# How an antibody Fv fits a bacterial DUF4242 protein

The starting design was an antibody Fv that sat across a helix and the following loop of a bacterial DUF4242 domain-containing protein, with one edge reaching a second helix.

Target sequence: MQKYMVSHQLPSGLTREQICQVAEASQQGPEVLGYRSFINLSEGKAFCVLEADSREALAAWFDKLELPYDDIIPVEFEGERGVIEEVMALSTT

Starting design: VH: QVQLVQSGAEVKKPGASVKVSCKASGYNFDDHGMHWVRQAPGQGLEWMGYINPRFGFIKYNEKFKGKATMTSDTSASTAYMELSSLRSDDTAVYYCARYGDIYFAFAYWGQGTTVTVSS VL: DIVMTQSPSTLSASVGDRVTITCKASQSVYDDLAWYQQKPGKAPKLLISDASTLQSGVPSRFSGSGSGTEFTLTISSLQPDDFATYFCQQNFLAPYTFGQGTKLEIK

Co-folded model of the target and the binder:
Amino acid sequence: MQKYMVSHQLPSGLTREQICQVAEASQQGPEVLGYRSFINLSEGKAFCVLEADSREALAAWFDKLELPYDDIIPVEFEGERGVIEEVMALSTT
Amino acid sequence: QVQLVQSGAEVKKPGASVKVSCKASGYNFDDHGMHWVRQAPGQGLEWMGYINPRFGFIKYNEKFKGKATMTSDTSASTAYMELSSLRSDDTAVYYCARYGDIYFAFAYWGQGTTVTVSS
Amino acid sequence: DIVMTQSPSTLSASVGDRVTITCKASQSVYDDLAWYQQKPGKAPKLLISDASTLQSGVPSRFSGSGSGTEFTLTISSLQPDDFATYFCQQNFLAPYTFGQGTKLEIK
């Protein structure tokens, strides 16, 4: 599996409860594993990091959920507190 | 039994707008997305997009962004599609469609709404 | 966009014939492929979902096969009611694209 960052535009008026329901449903795919989400409801933006077999598989999963997305980007490097590490090397250990 | 009943045929001038309705019955409207498909005269089918009425999520086929606006009204169990700035090449039959209960294919279709744009 | 290419565009056949319609995808759509029948002035009717799953109320003479990029719809013994236009559709990745259609005509 590979790690992807997904961006979403969210409609106005979504509640915390609704976004929790969407987040839970998004992780029920047999080939999709949720990692972390960053959500601002008032600005209508979400950024989700997930693992999936391919960009196309992840896109197809969101399409089946009827959950639109803007971008799906493979994650090559992650930074934490200014330290940058290669994601693929971390996934193989 | 799931039924999708669309509004009647429309004849419009270039530059006008039209709003097609699709009234659903036989299921909980919020449980399924509503998709729109067009068919120009003598041509094939084109998927236009969907609306997810529970959350208000909308996805457009890029070809129809700016042309189509999808909305829904859960209290009326009705989905709407508005076409703006009509041109003659917008002449088509417009269908609403819904996935089957256990598979991602269009099991339920409206009867179609013919939109004719003529000068 | 995933391009769906049907062949043939037009097919002439007689009642009782076995007919086969082919649909090719420009990339793998796995088994997320549907077949529809459409008669003039009517909405499409779903025949087959997931490449091979026959829909309730569809006669058993209809069958679908294939996976990945190549799919077929087969009618084992053509009946008068089967003269129509047939479309494939990939449901894997939006935009959900249709083939251009195959018109099945009386020979």

Every structure here was modeled, and every effect on binding is an estimate that no experiment has tested. HC and LC mark the antibody's heavy and light chains, and numbering is sequential along each chain.

The heavy chain surrounded target E66 with hydrogen bonds, while HC F55 and HC F57 covered a largely hydrophobic patch nearby. The light chain lay along the helix carrying target E56, A60, D63 and K64. Each mutant below was made from, and compared with, the best design up to that point, called the parent.

## The rim and target K64

HC D31S removed a negative charge from CDR-H1, where the aspartate had no lasting contact with the target. Predicted binding was reduced. The mutant could not be placed reliably on the target, and the parent's contacts do not explain the loss.

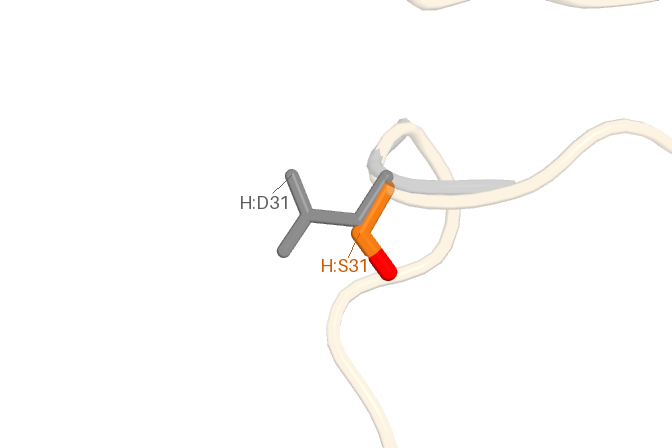
HC D31S is overlaid on the parent's pose, old side chain gray and new orange, with no target residue (blue in other close-ups) near enough to draw. Only one of the repeated predictions is pictured each time, with dashes for its possible hydrogen bonds; a bond that most other predictions lack is treated as absent in the text.

In CDR-L1, LC D32 formed a salt bridge with target K64, and LC D32W exchanged it for a bulky, neutral ring. This mutant was a poorer predicted binder. Its position on the target was uncertain, but losing the charge pair or crowding the lysine could account for the result.

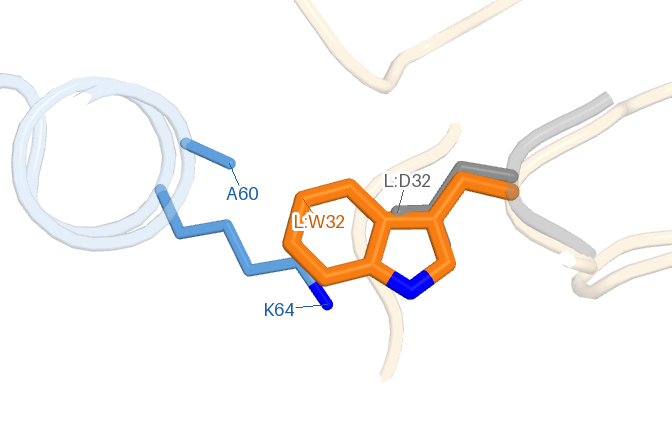
LC D32W is shown with target A60 and K64.

HC F104Y added a hydroxyl to a CDR-H3 ring that rested against the same lysine. The predicted effect was strongly positive, and the mutant became the parent. The tyrosine still lay against target K64, and elsewhere HC K59 gained a salt bridge to target D63. That bridge may have helped, but the contacts at HC position 104 itself do not explain so large a gain.

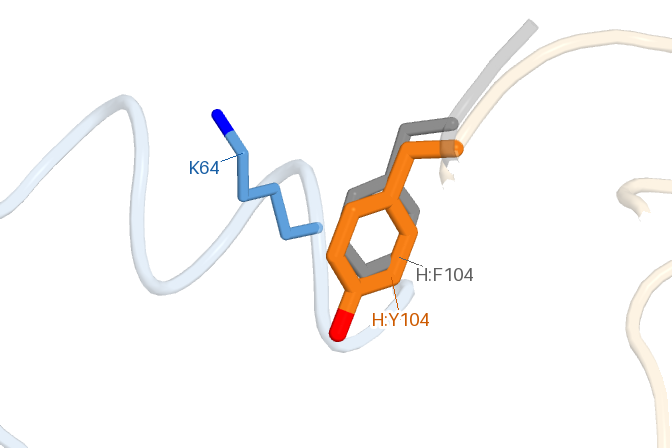
HC F104Y is shown beside target K64.

## CDR-H2 and the CDR3 loops

HC F55S put a small polar residue in place of a CDR-H2 ring that covered target L14, Q18, Q21 and V22. Predicted binding was sharply reduced. No dependable arrangement of the complex emerged, probably because serine cannot bury the surface that the ring had covered.

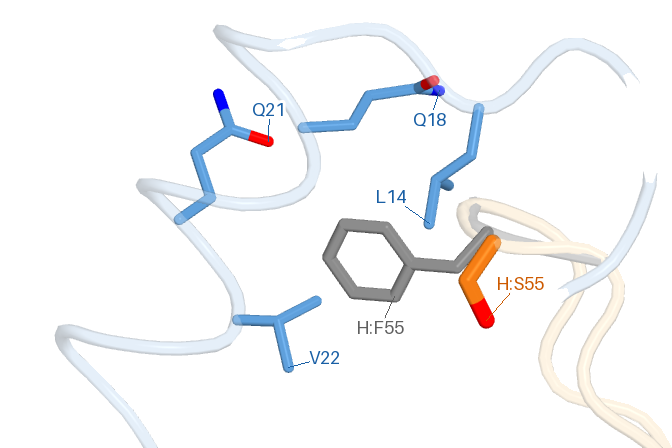
HC F55S is overlaid on the parent's pose with target L14, Q18, Q21 and V22.

In the parent, HC N52 only grazed target L65 and E66. HC N52Y, which enlarged it to an aromatic side chain, improved predicted binding and was carried forward. The tyrosine settled against target E66, likely filling space that asparagine had left open. Even a charged residue such as glutamate has methylene groups for a ring to lean on.

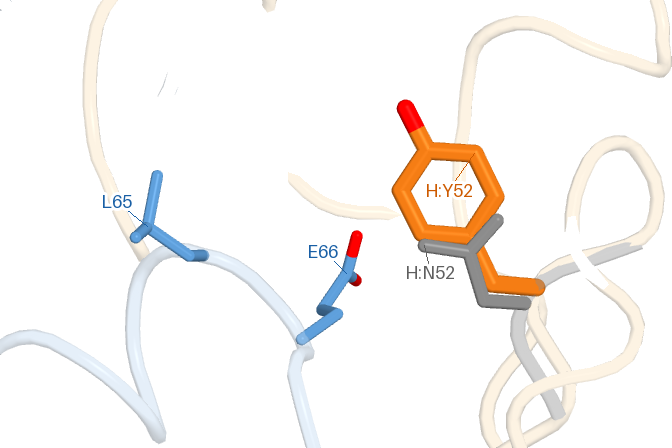
HC N52Y is shown with target L65 and E66.

LC F92Y added a hydroxyl to the CDR-L3 ring lying against target E56 and A60. Predicted binding was essentially unchanged, so the parent stayed. Tyrosine kept those contacts and added a hydrogen bond to target E56, which may have been worth little more than the bonds to water it replaced.

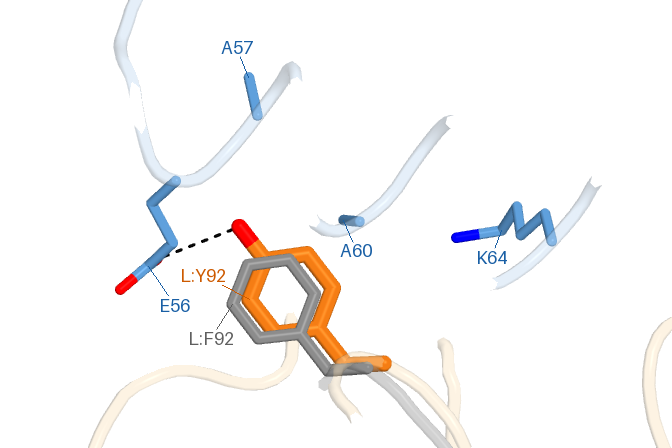
LC F92Y is shown with target E56, A57, A60 and K64.

HC Y104D traded the ring against target K64 for a short acidic side chain. The predicted effect was roughly neutral, and tyrosine was retained. Despite the nearby lysine, aspartate made no persistent target contact, suggesting that this parent did not depend on the ring.

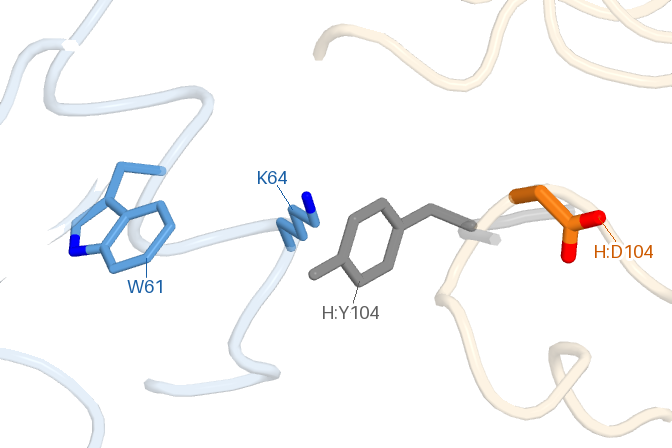
HC Y104D is shown with target W61 and K64.

## Around target E66 and the hydrophobic patch

HC G33 hydrogen-bonded to target E66 through its backbone, and HC G33D gave it an acidic side chain. The result was a far poorer predicted binder. Modeling did not settle on a clear complex. An aspartate here would plausibly both crowd and repel the glutamate.

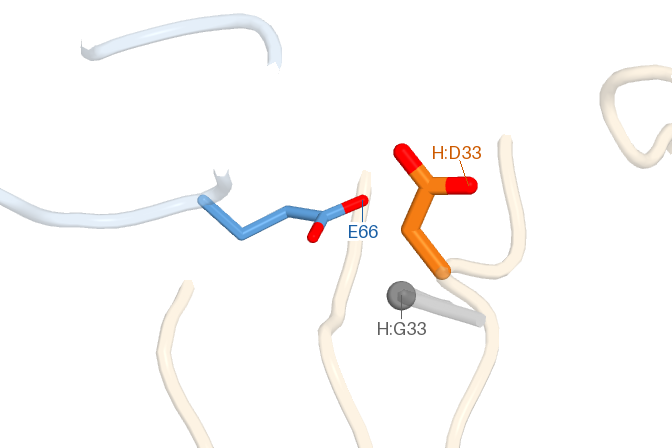
HC G33D is shown beside target E66.

HC R54K swapped one positive residue for another at a position with a backbone hydrogen bond to target Q18. Predicted binding hardly moved, and arginine stayed. Lysine made the same bond, as expected of a contact that does not use the antibody's side chain.

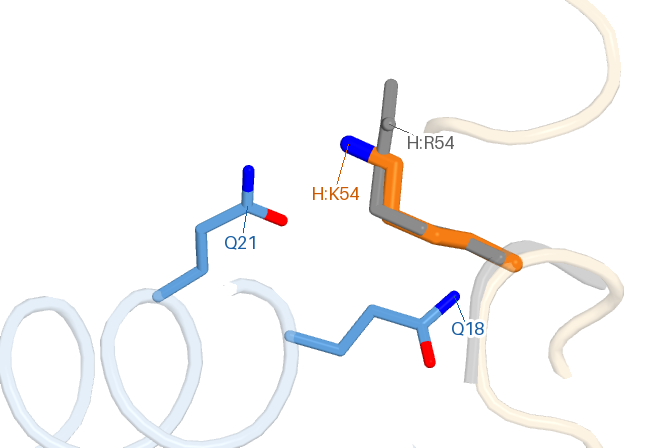
HC R54K is shown with target Q18 and Q21.

The ring of HC F57 nestled among target P11, V22, L67 and P68. HC F57I made it a smaller, branched hydrophobe, and the predicted effect was negative. Isoleucine reached only target P68, and the Fv shifted. HC Y50 lost its hydrogen bonds to the backbone of target E66 and L67, while HC R54 left target Q18 for P11 and S12. A new bond from HC D31 to target Q18 apparently could not make up for the ring's reach.

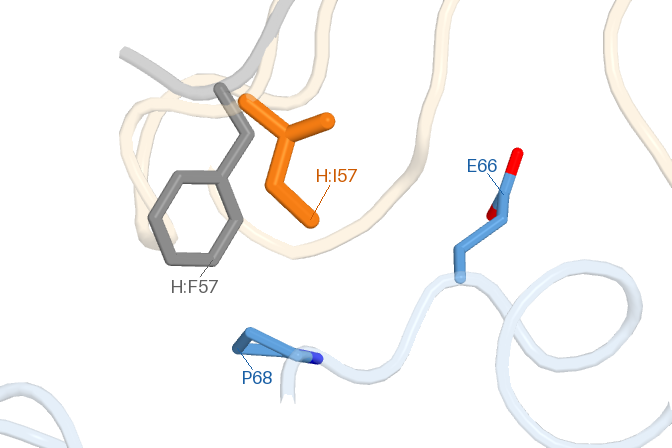
HC F57I is shown with target E66 and P68, with the parent overlaid on the mutant's pose.

## The light chain along the helix

LC A94T introduced a hydroxyl and extra bulk where the CDR-L3 backbone hydrogen-bonded to target D63. The mutant was a better predicted binder and became the parent. Threonine kept the backbone bond, added a side-chain bond to target D63 and pressed against it. HC Y99 also gained contact with target K64 and a bond to the backbone of target D63, while LC Y96 lost its own bond to that backbone. A closer fit around the aspartate is the likely benefit.

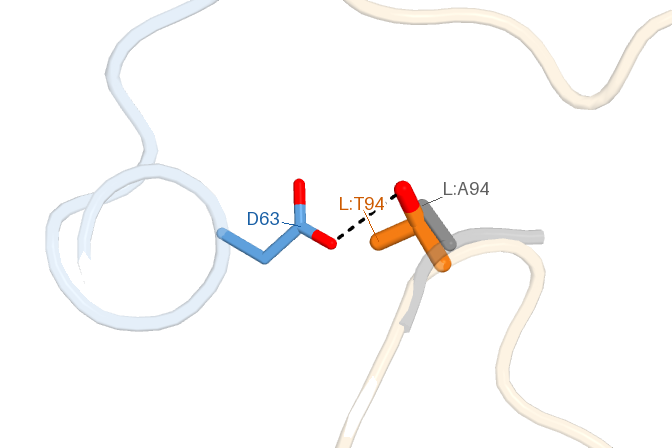
LC A94T is shown beside target D63.

LC Q27N shortened a CDR-L1 amide that hydrogen-bonded to target E56. It made little difference to predicted binding and was not kept. Asparagine had no regular contact with the target, so the original bond probably contributed little.

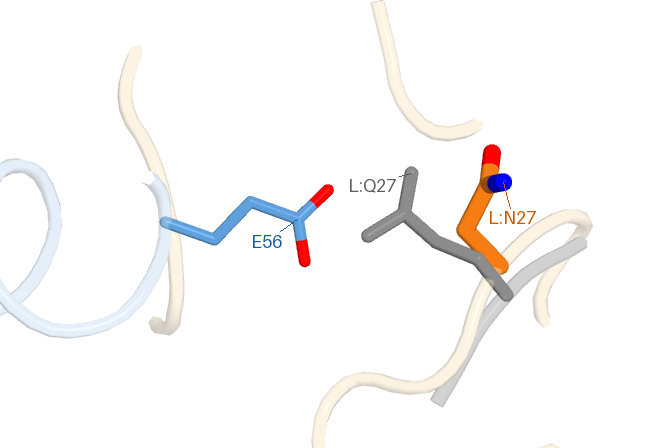
LC Q27N is shown beside target E56.

## Histidines and aromatic rings across the interface

HC H32 only brushed target E66, and HC H32K placed a positive charge there. With predicted binding about the same, the parent was retained. Lysine also made only glancing contact, apparently not positioned to pair with the glutamate.

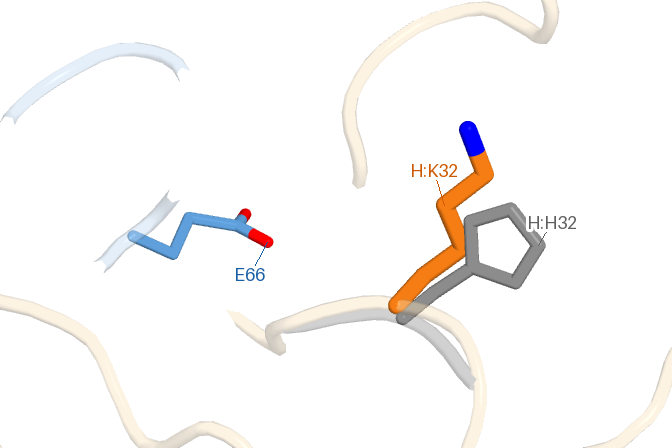
HC H32K is shown beside target E66.

HC H35F replaced a hydrogen-bond partner of target E66 with a nonpolar ring. Predicted binding was reduced. Phenylalanine touched the glutamate without bonding to it, and HC Y99 lost its contacts with target D63, K64 and E66. Leaving a carboxylate short of a polar partner is a likely cost.

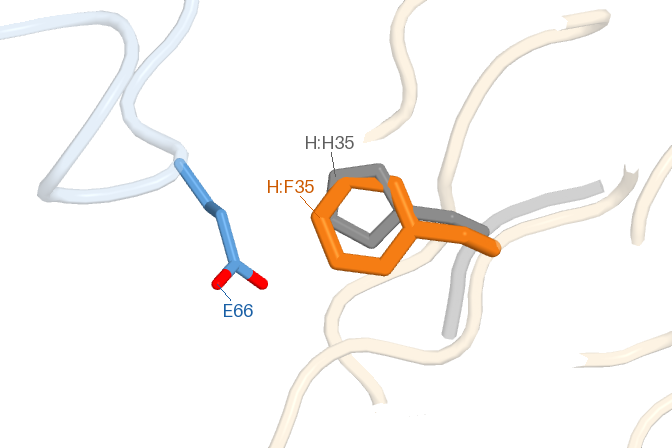
HC H35F is shown beside target E66.

HC Y104F restored the original residue where tyrosine lay against target K64. The predicted effect was negligible, and tyrosine stayed. Phenylalanine made the same contact. The hydroxyl's large earlier advantage may therefore have depended on the background, which had since acquired HC N52Y + LC A94T.

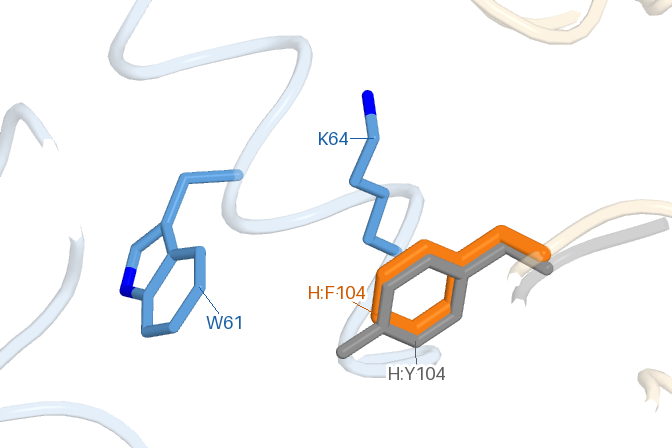
HC Y104F is shown with target W61 and K64.

HC F57N put a small amide in place of the ring contacting target P11, V22, L67 and P68. The predicted effect was strongly negative. Asparagine retained only target P68, and the Fv shifted. HC R54 and F55 traded contacts with target Q18 for P11, HC D31 bonded to target Q18, and HC Y50 lost its bond to the backbone of target L67. Asparagine gave up hydrophobicity as well as size, which may explain a steeper loss than with isoleucine.

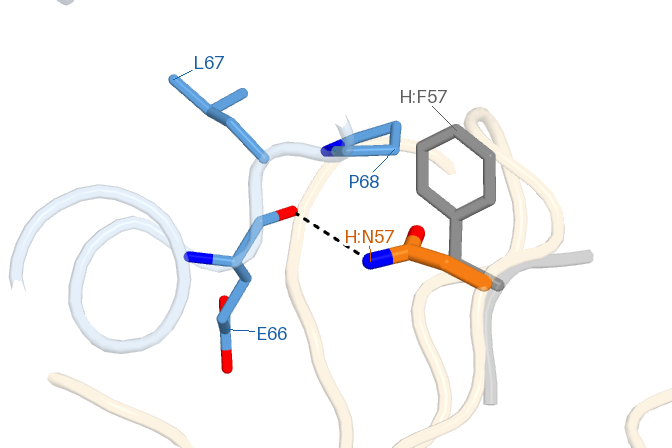
HC F57N is shown with target E66, L67 and P68, with the parent overlaid on the mutant's pose.

LC F92Y was tried again, now near LC T94, with the phenylalanine still against target E56 and A60. Predicted binding stayed level, and the replacement was not adopted. Tyrosine again preserved those contacts and bonded to target E56, seemingly for little net return.

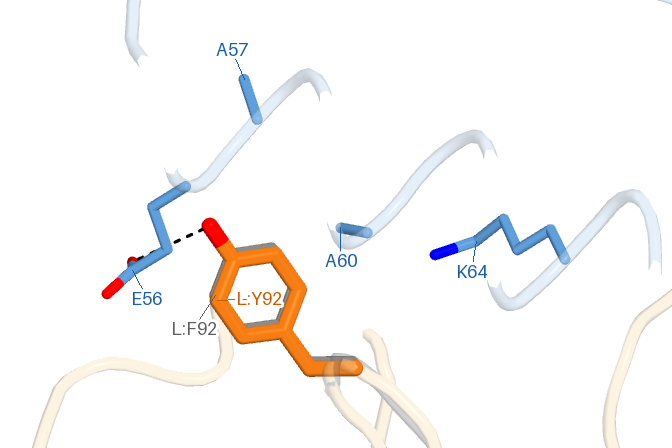
LC F92Y is shown with target E56, A57, A60 and K64.

HC H35K exchanged the histidine hydrogen-bonded to target E66 for a flexible cation. The mutant was a comparable predicted binder, so histidine remained. Lysine formed a salt bridge with target E66, but HC Y52 lost contact with that glutamate and HC Y50 lost its bond to the backbone of target L67. Gain and losses may have canceled.

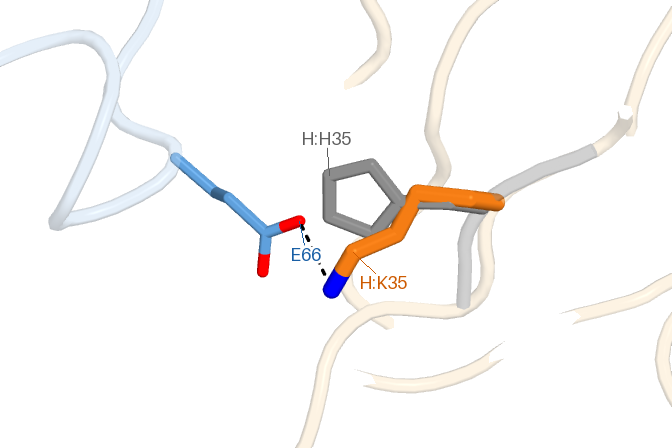
HC H35K is shown beside target E66.

## What this target wants from a binder

The best design was HC N52Y + HC F104Y + LC A94T, a far better predicted binder than the start, with a confidently modeled interface.

Final design: VH: QVQLVQSGAEVKKPGASVKVSCKASGYNFDDHGMHWVRQAPGQGLEWMGYIYPRFGFIKYNEKFKGKATMTSDTSASTAYMELSSLRSDDTAVYYCARYGDIYYAFAYWGQGTTVTVSS VL: DIVMTQSPSTLSASVGDRVTITCKASQSVYDDLAWYQQKPGKAPKLLISDASTLQSGVPSRFSGSGSGTEFTLTISSLQPDDFATYFCQQNFLTPYTFGQGTKLEIK

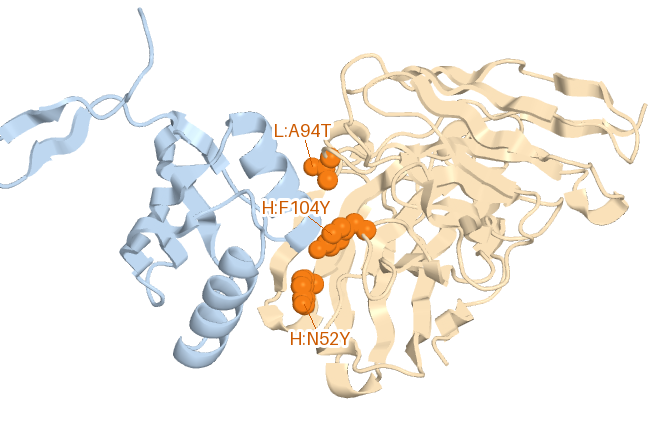
The final complex is shown with the target pale blue, the Fv pale orange, and HC Y52, HC Y104 and LC T94 as orange spheres.

The predictions favor a close-fitting pocket for target E66: glycine at HC 33, a hydrogen-bond donor such as histidine or lysine at HC 35, and tyrosine at HC 52. Beside it, they favor large hydrophobic rings at HC 55 and 57 over the patch around target V22. Along the helix, they favor threonine at LC 94 for target D63 and aspartate at LC 32 for target K64. Tyrosine is a reasonable choice at HC 104, although that position became tolerant, and hydrogen bonds to target E56 made little predicted difference.

The modeled results argue against shrinking HC F55 or F57, putting an acid at HC 33 or a nonpolar ring at HC 35, and trading LC D32 for tryptophan. They also favor aspartate over serine at HC 31, even without a contact to explain it.